Designing a minibinder against a Roadblock/LAMTOR2 domain protein

The target is a Roadblock/LAMTOR2 domain-containing protein from Actinomycetota, possibly just one domain of it.

Target sequence: MRTFTPEPTQTLPTPGTRPVDSSELTREESLTDTLSDLLGSSADIEAAMLVSLDGLAMASALPETMQEDKVAAMSAAILGLGERASAELGRGELKQVFVEGKNGYVFLMSTGGKAVLTALAQRGVKIGLVFYDMKLAARKIADIL

Starting minibinder, 63 residues: SHYKSPEDYIREMAKEVVRGYIRTNKRKLKAVQALNGSPGDKAMIRKLKRAIKAQQDILAALN

Computed backbone of the complex, before any changes:
């Protein structure tokens, strides 16, 4: 019979942590923190998401008005089309995609071939600065994945 | 014909890309559904179903 002896600061060997590793929870937090930092780098960046190559959201920093699953699916589709077009037109490995709409921009970037980094921004941002910040974020993400 | 614009070509390429994602995710869905149904398995099933639904909606919009 176990008593309520106060636990030391070390982990117990007993609980089954095997299905969910604590490093996986830290990884998800690190990804979300990286996206939040990207949003904080510019007031004009409205949303950011990390999307798997299968079109699943891995982490997100979205306003409540945006549906995560739809943003993820569109991000993957746009990147996939860009990859196909770049290859078929002899332009090589896709690096990034920029979509300019009337009301704002969508930026997509590969994260070392492991995921898609997506950012939505207001009109008037300096596009090159957003891509620069996204490159920094993508490098951090590639190290986490 | 002059009706076959770059837009028509891009639309068909986009459909192929999205169909590929749907196939992959349906395959993953079947695999997870065959497991013991842990809470993590059930969460993944919901995530895959939402992704497939969103991808099917994109495919339908490309018609």
């Amino acid at each position: 019979m176990r008593t309520f002896t106060p636990e030391p600061t070390q982990t117990l060997p007993t609980p089954g942590t095997r299905p969910v590793d604590s490093s996986e929870l830290t990884r998800e937090e690190s990804l979300t923190d990286t996206l939040s930092d990207l949003l904080g780098s510019s007031a004009d960046i409205e949303a950011a998401m990390l999307v798997s190559l299968d079109g699943l959201a891995m982490a997100s920093a979205l306003p409540e008005t945006m549906q995560e699953d739809k943003v993820a699916a569109m991000s993957a589709a746009i990147l996939g089309l860009g990859e196909r077009a770049s290859a078929e037109l002899g332009r090589g490995e896709l690096k990034q995609v920029f979509v300019e709409g009337k009301n704002g921009y969508v930026f997509l970037m590969s994260t070392g071939g492991k995921a898609v980094l997506t950012a939505l921004a207001q009109r008037g941002v300096k596009i090159g600065l957003v891509f620069y910040d996204m490159k920094l974020a993508a490098r951090k993400i590639a190290d986490i994945l | 014909s002059h009706y076959k614009s770059p837009e028509d070509y891009i639309r068909e390429m986009a459909k192929e890309v999205v169909r590929g994602y749907i196939r992959t995710n349906k395959r993953k869905l079947k695999a997870v559904q065959a497991l013991n149904g842990s809470p993590g398995d059930k969460a993944m099933i919901r995530k895959l179903k939402r992704a497939i639904k969103a991808q099917q909606d994109i495919l339908a919009a490309l018609n």

The target's site combines a loop, Leu53 to Ala57, with a helical surface from Asp69 to Glu88, where small and nonpolar residues lie between charged ones. The binder meets it with two helices.

Every structure and binding effect described here is computed, and none is measured. Each variant adds mutations to the running best binder, initially the starting design, and is compared with it.

1. What happens with arginine in place of Lys28 and methionine in place of Gln55? Prediction: computed binding stays about level, and neither is kept. On the first helix, Arg28 preserves lysine's salt bridge to target Asp54. On the second, Met55 trades a hydrogen bond to that aspartate's backbone for packing against target Ala73, possibly an even exchange.

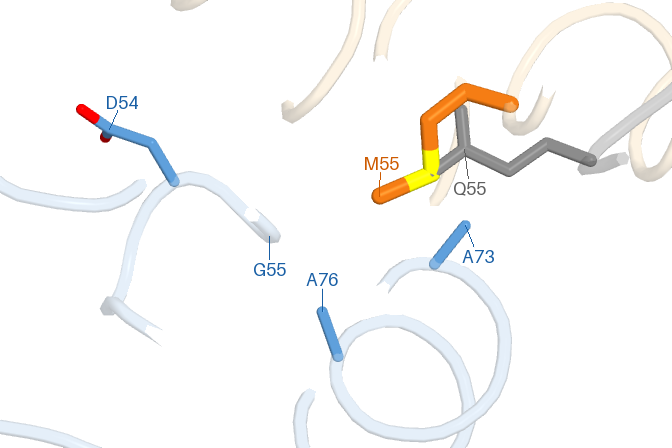
Methionine (orange) in place of Gln55 (gray), with target Asp54, Gly55, Ala73 and Ala76 in blue. Each close-up shows one of several predicted models, with close polar atoms joined by dashes; a bond that most other predictions lack is treated as absent in the text.

2. How about glycine in place of Arg50 and isoleucine in place of Ala54? Prediction: the variant is predicted to bind worse. The original second-helix residues rest against target Asp69 and Lys70, respectively. The variant cannot be placed reliably, so its contacts are unknown, though glycine may both remove packing and loosen the helix.

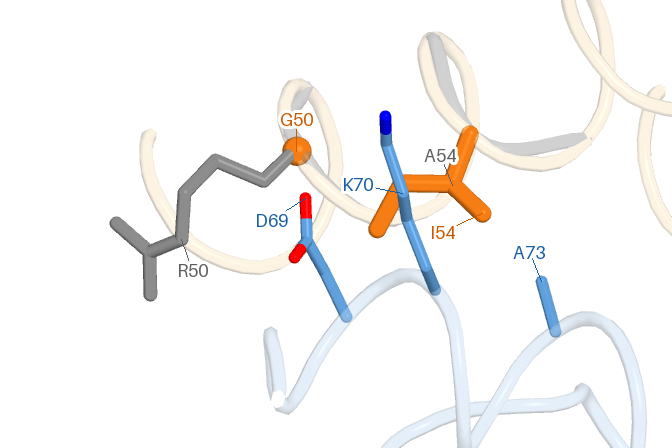
Glycine in place of Arg50 and isoleucine in place of Ala54, overlaid on the earlier pose beside target Asp69, Lys70 and Ala73.

3. What comes of valine in place of both Met13 and Glu16, tyrosine in place of Ala14, and lysine in place of Gln55? Prediction: a predicted loss. Beforehand, Met13 lies against target Leu81 and Arg84, and Glu16 forms a salt bridge with that arginine. Short, uncharged valines may sacrifice these interactions, but the new arrangement is uncertain and no single mutation can be blamed.

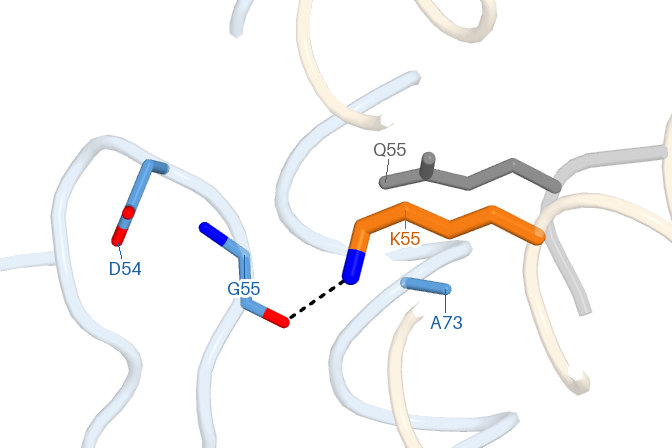
Lysine in place of Gln55, with target Asp54, Gly55 and Ala73.

4. What does glutamate in place of Ala51 do? Prediction: computed binding goes down. This second-helix alanine grazes Gly55 and Leu56 of the target's loop. No dependable binding geometry emerges for glutamate, whose length and charge probably suit this spot poorly.

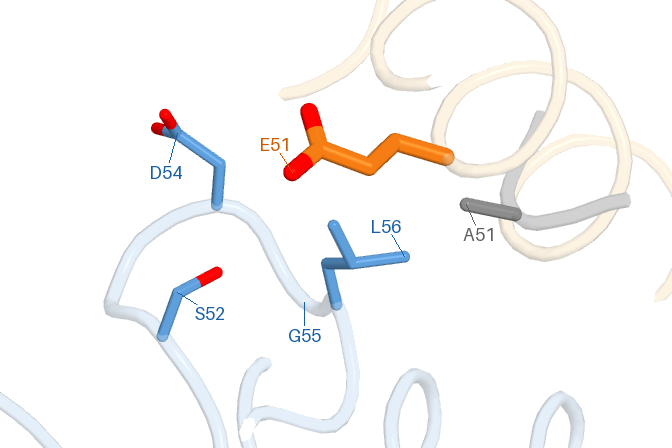
Glutamate in place of Ala51, with target Ser52, Asp54, Gly55 and Leu56.

5. And tyrosine in place of Glu16, with phenylalanine in place of Ala54? Prediction: predicted affinity decreases. Tyrosine cannot keep the salt bridge to target Arg84, and phenylalanine may be too bulky where alanine meets target Lys70. Both explanations are tentative, since the variant's position on the target is unresolved.

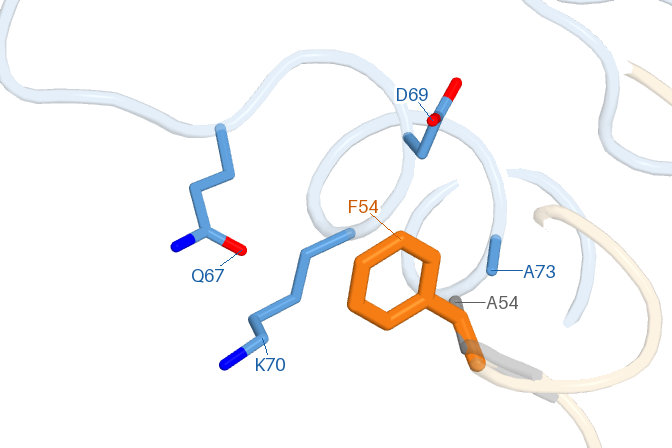
Phenylalanine in place of Ala54, with target Gln67, Asp69, Lys70 and Ala73.

6. How does phenylalanine in place of Gln55 fare? Prediction: it is predicted to bind better and becomes the running best. The hydrogen bond to the backbone of target Asp54 gives way to packing on target Gly55, Ala73 and Ala76, while binder Lys47 gains packing on target Ala57. Those small target residues plausibly leave a shallow surface that a flat ring covers more fully than methionine does.

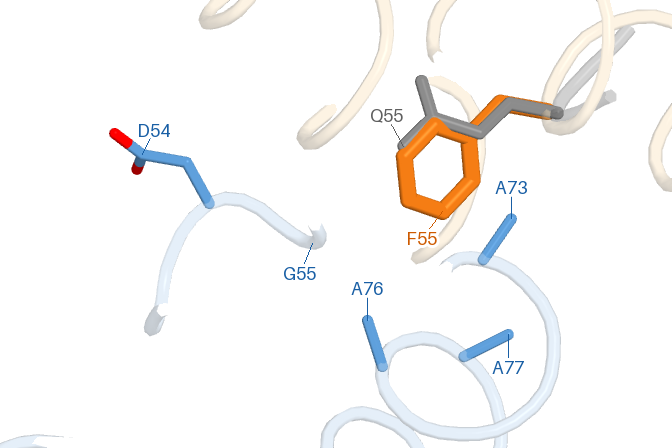
Phenylalanine in place of Gln55, with target Asp54, Gly55, Ala73, Ala76 and Ala77.

7. What follows from glutamate in place of Tyr21 and tyrosine in place of Phe55? Prediction: a large predicted loss. Tyr21, on the first helix, leans on target Asp54 and Ala76 and hydrogen-bonds to the latter's backbone. The new contacts cannot be trusted, but glutamate could repel that aspartate, and Tyr55 could bury a hydroxyl in the patch phenylalanine covers.

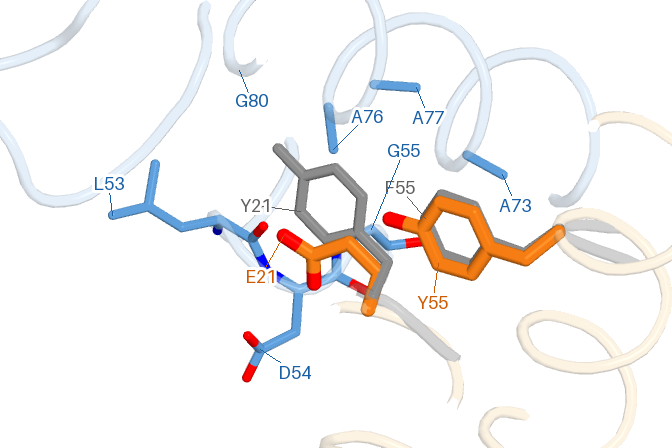
Glutamate in place of Tyr21 and tyrosine in place of Phe55, with target residues including Asp54, Ala73 and Ala76.

8. What about leucine in place of Pro39 and arginine in place of Ala51? Prediction: computed binding goes down sharply. Pro39 has no lasting contact here, while Ala51 brushes target Leu56. As with glutamate at 51, no convincing complex forms, which suggests little room for long, charged residues, although the proline mutation may contribute.

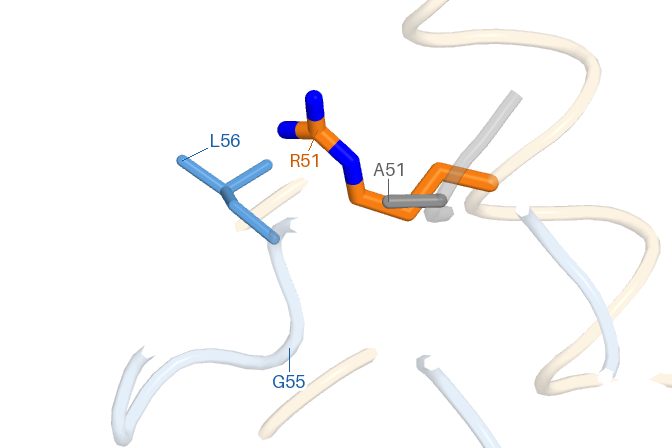
Arginine in place of Ala51, with target Gly55 and Leu56.

9. How do tryptophan in place of Asn25 and isoleucine in place of Phe55 perform? Prediction: the pair is predicted to bind much worse. Asn25, on the first helix, hydrogen-bonds to the backbone of target Asp54. Tryptophan may crowd that loop, and branched isoleucine may cover less surface than the ring, but there is no reliable structure to check.

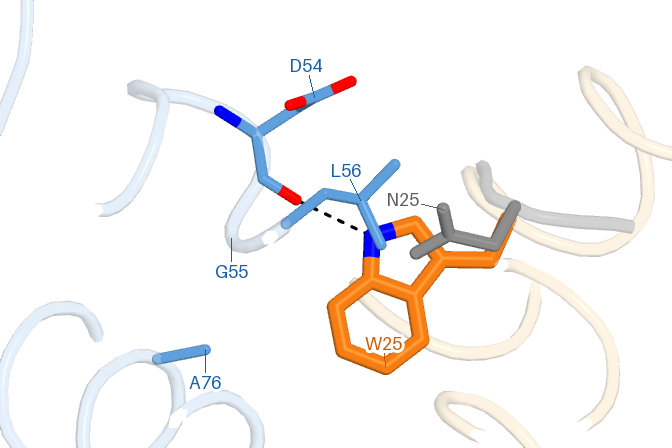
Tryptophan in place of Asn25, with target Asp54, Gly55, Leu56 and Ala76.

10. What results from phenylalanine in place of Pro6 and leucine in place of Tyr21? Prediction: predicted affinity increases greatly, and both enter the running best. Leu21 gives up tyrosine's hydrogen bond, keeps packing on target Asp54 and Ala76, and adds target Ala77. Binder Met13 also reaches target Ala85, and binder Phe55 reaches target Asp54. Neither residue at position 6 holds a contact, so a snugger nonpolar fit at 21 is the likelier cause, though it is not tested alone.

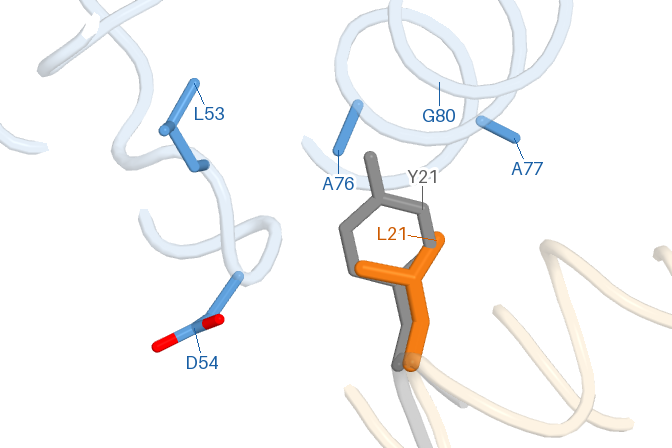
Leucine in place of Tyr21, with target Leu53, Asp54, Ala76, Ala77 and Gly80.

11. What of glutamine in place of Leu35, alanine in place of Pro39, and lysine in place of both Ala43 and Gln56? Prediction: predicted affinity is about unchanged, and none is retained. Of these, only Pro39 touches the target in the running best, at target Thr17. That contact disappears, as does binder Lys47's packing on target Leu56 and Ala57, suggesting these contribute little.

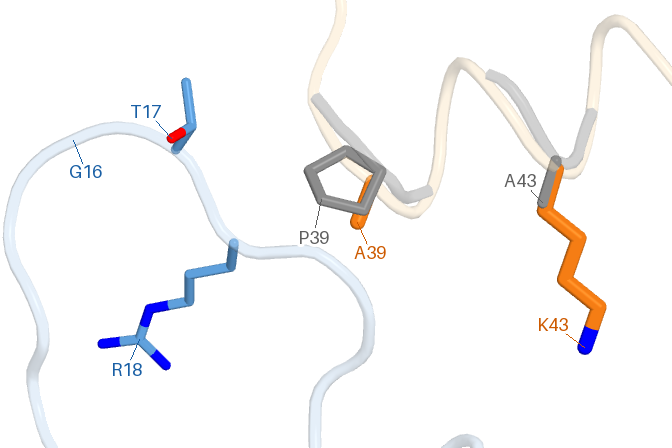
Alanine in place of Pro39 and lysine in place of Ala43, with target Gly16, Thr17 and Arg18.

12. What happens with methionine in place of Ile10, alanine in place of Asp41, arginine in place of Ala54, and tyrosine in place of Phe55? Prediction: a steep predicted loss. Ile10 skims target Leu81, Ala54 skims target Asp69 and Ala73, and Asp41 has no regular partner. The variant has no trustworthy placement. Disturbing Phe55's broad packing is one possible cause, and crowding from Arg54 is another.

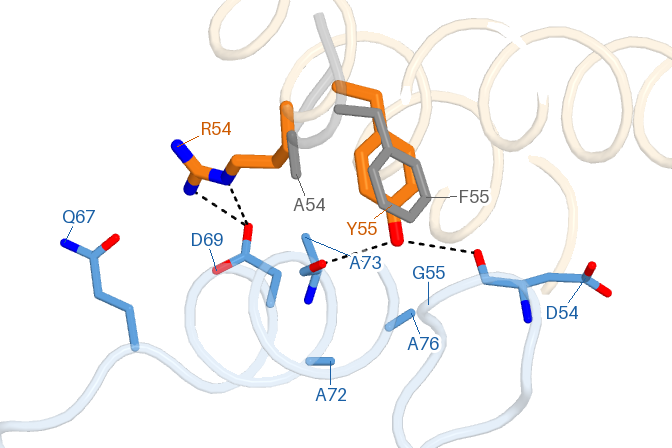
Arginine in place of Ala54 and tyrosine in place of Phe55, with target residues including Gly55, Asp69, Ala73 and Ala76.

13. How about aspartate in place of Met13, tyrosine in place of both Leu21 and Ile58, and leucine in place of Met44? Prediction: predicted affinity decreases greatly. The binder shifts on the target. Asp13 forms a salt bridge with target Arg84, but loses methionine's packing on target Ala85 and sits near the like charge of target Glu88. Tyr21 regains its hydrogen bond and loses target Ala77, while Tyr58 meets that alanine instead of target Ala73 and Met74. Position 44 still only grazes target Leu56. The new polar bonds apparently cannot offset the disruption.

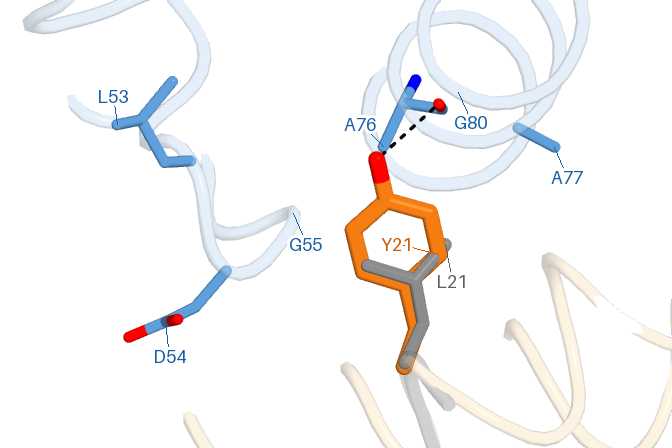
Tyrosine in place of Leu21, with target residues including Asp54, Ala76 and Ala77.

14. What do threonine in place of Val18 and glutamine in place of Asn63 do? Prediction: computed binding holds roughly steady, and the running best stands. Threonine resembles valine in shape and makes the same glancing contact with target Ala77. Position 63, at the binder's end, stays out of the interface.

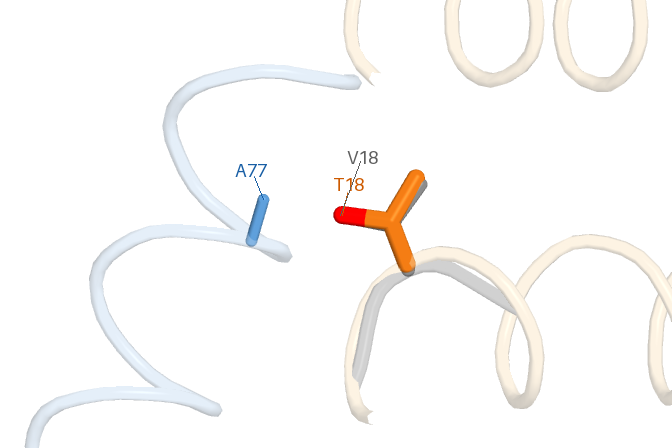
Threonine in place of Val18, with target Ala77.

15. And alanine in place of Val17, aspartate in place of Val18, leucine in place of Asp41, and isoleucine in place of Leu48? Prediction: this variant is predicted to bind far worse. Val17 sits against target Gly80, whereas Ala17 merely brushes target Arg84. Asp18 brings charge near nonpolar target Ala77. Either could explain the loss, since Ile48 preserves packing on target Leu56 and position 41 remains without a steady contact.

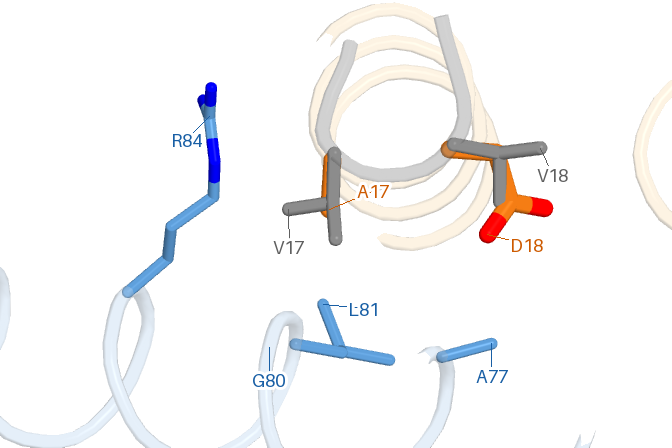
Alanine in place of Val17 and aspartate in place of Val18, with target Ala77, Gly80, Leu81 and Arg84.

16. What comes of leucine in place of Asn25, alanine in place of Gly40, isoleucine in place of Leu48, and glutamine in place of Asn63? Prediction: a predicted gain, and all four are carried forward. Leu25 exchanges a backbone hydrogen bond for packing on target Asp54 and Leu56. Binder Lys28 also settles against that target leucine, and Ile48 maintains contact with it. Positions 40 and 63 make no stable contact. Fuller nonpolar cover of the loop may explain the gain, but no mutation is isolated.

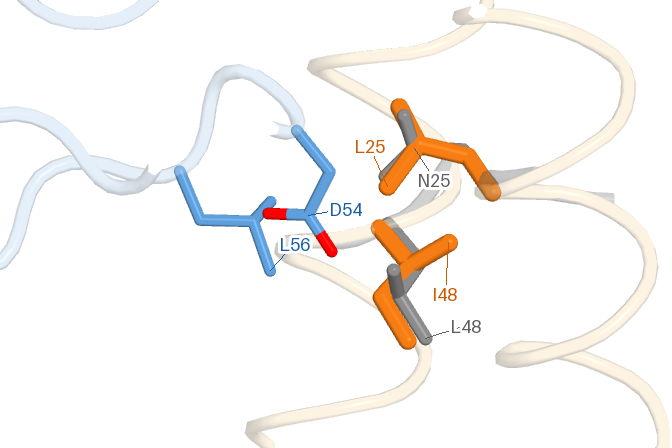
Leucine in place of Asn25 and isoleucine in place of Leu48, with target Asp54 and Leu56.

Variant 16 is the overall best, with a confidently modelled interface and far better predicted binding than the start. It carries Phe6, Leu21, Leu25, Ala40, Ile48, Phe55 and Gln63.

Final sequence: SHYKSFEDYIREMAKEVVRGLIRTLKRKLKAVQALNGSPADKAMIRKIKRAIKAFQDILAALQ

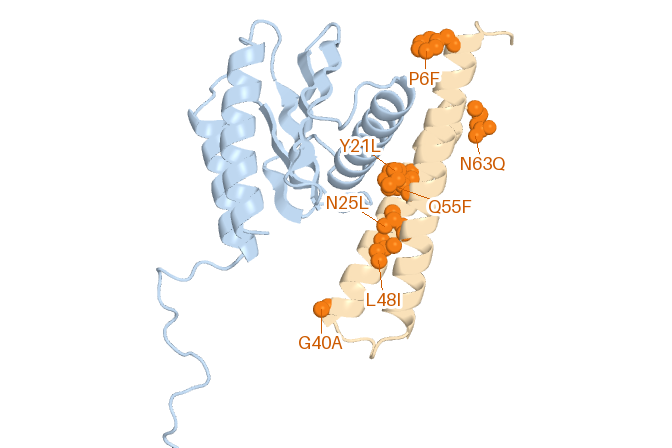
The whole final complex, with the target pale blue, the binder pale orange and side chains that differ from the start as orange spheres.

For this target, the predictions favor a nonpolar center with polar edges. The clearest case is binder Phe55, a flat ring over target Gly55, Ala73 and Ala76. Leucines at binder positions 21 and 25 also appear suitable, although each arrives with other mutations. All three replace a hydrogen bond to the target's backbone with packing.

Around them, the best design keeps nonpolar side chains: Met13 and Ala14 on target Leu81, Val17 on target Gly80, Ile48 on target Leu56, and Ile58 on target Ala73 and Met74. At the edges, binder Lys28 and Arg50 form salt bridges with target Asp54 and Asp69, respectively, while binder Tyr9 hydrogen-bonds to target Glu88 and binder Lys47 to the backbone of target Ala57.

The predictions disfavor glutamate at binder position 51, where a small residue seems safest. With less certainty, because the mutations come in groups, they also argue against acidic residues at binder positions 13, 18 and 21, a smaller side chain at 17, tryptophan at 25, glycine at 50, arginine at 51, bulk at 54, and tyrosine, isoleucine or lysine at 55.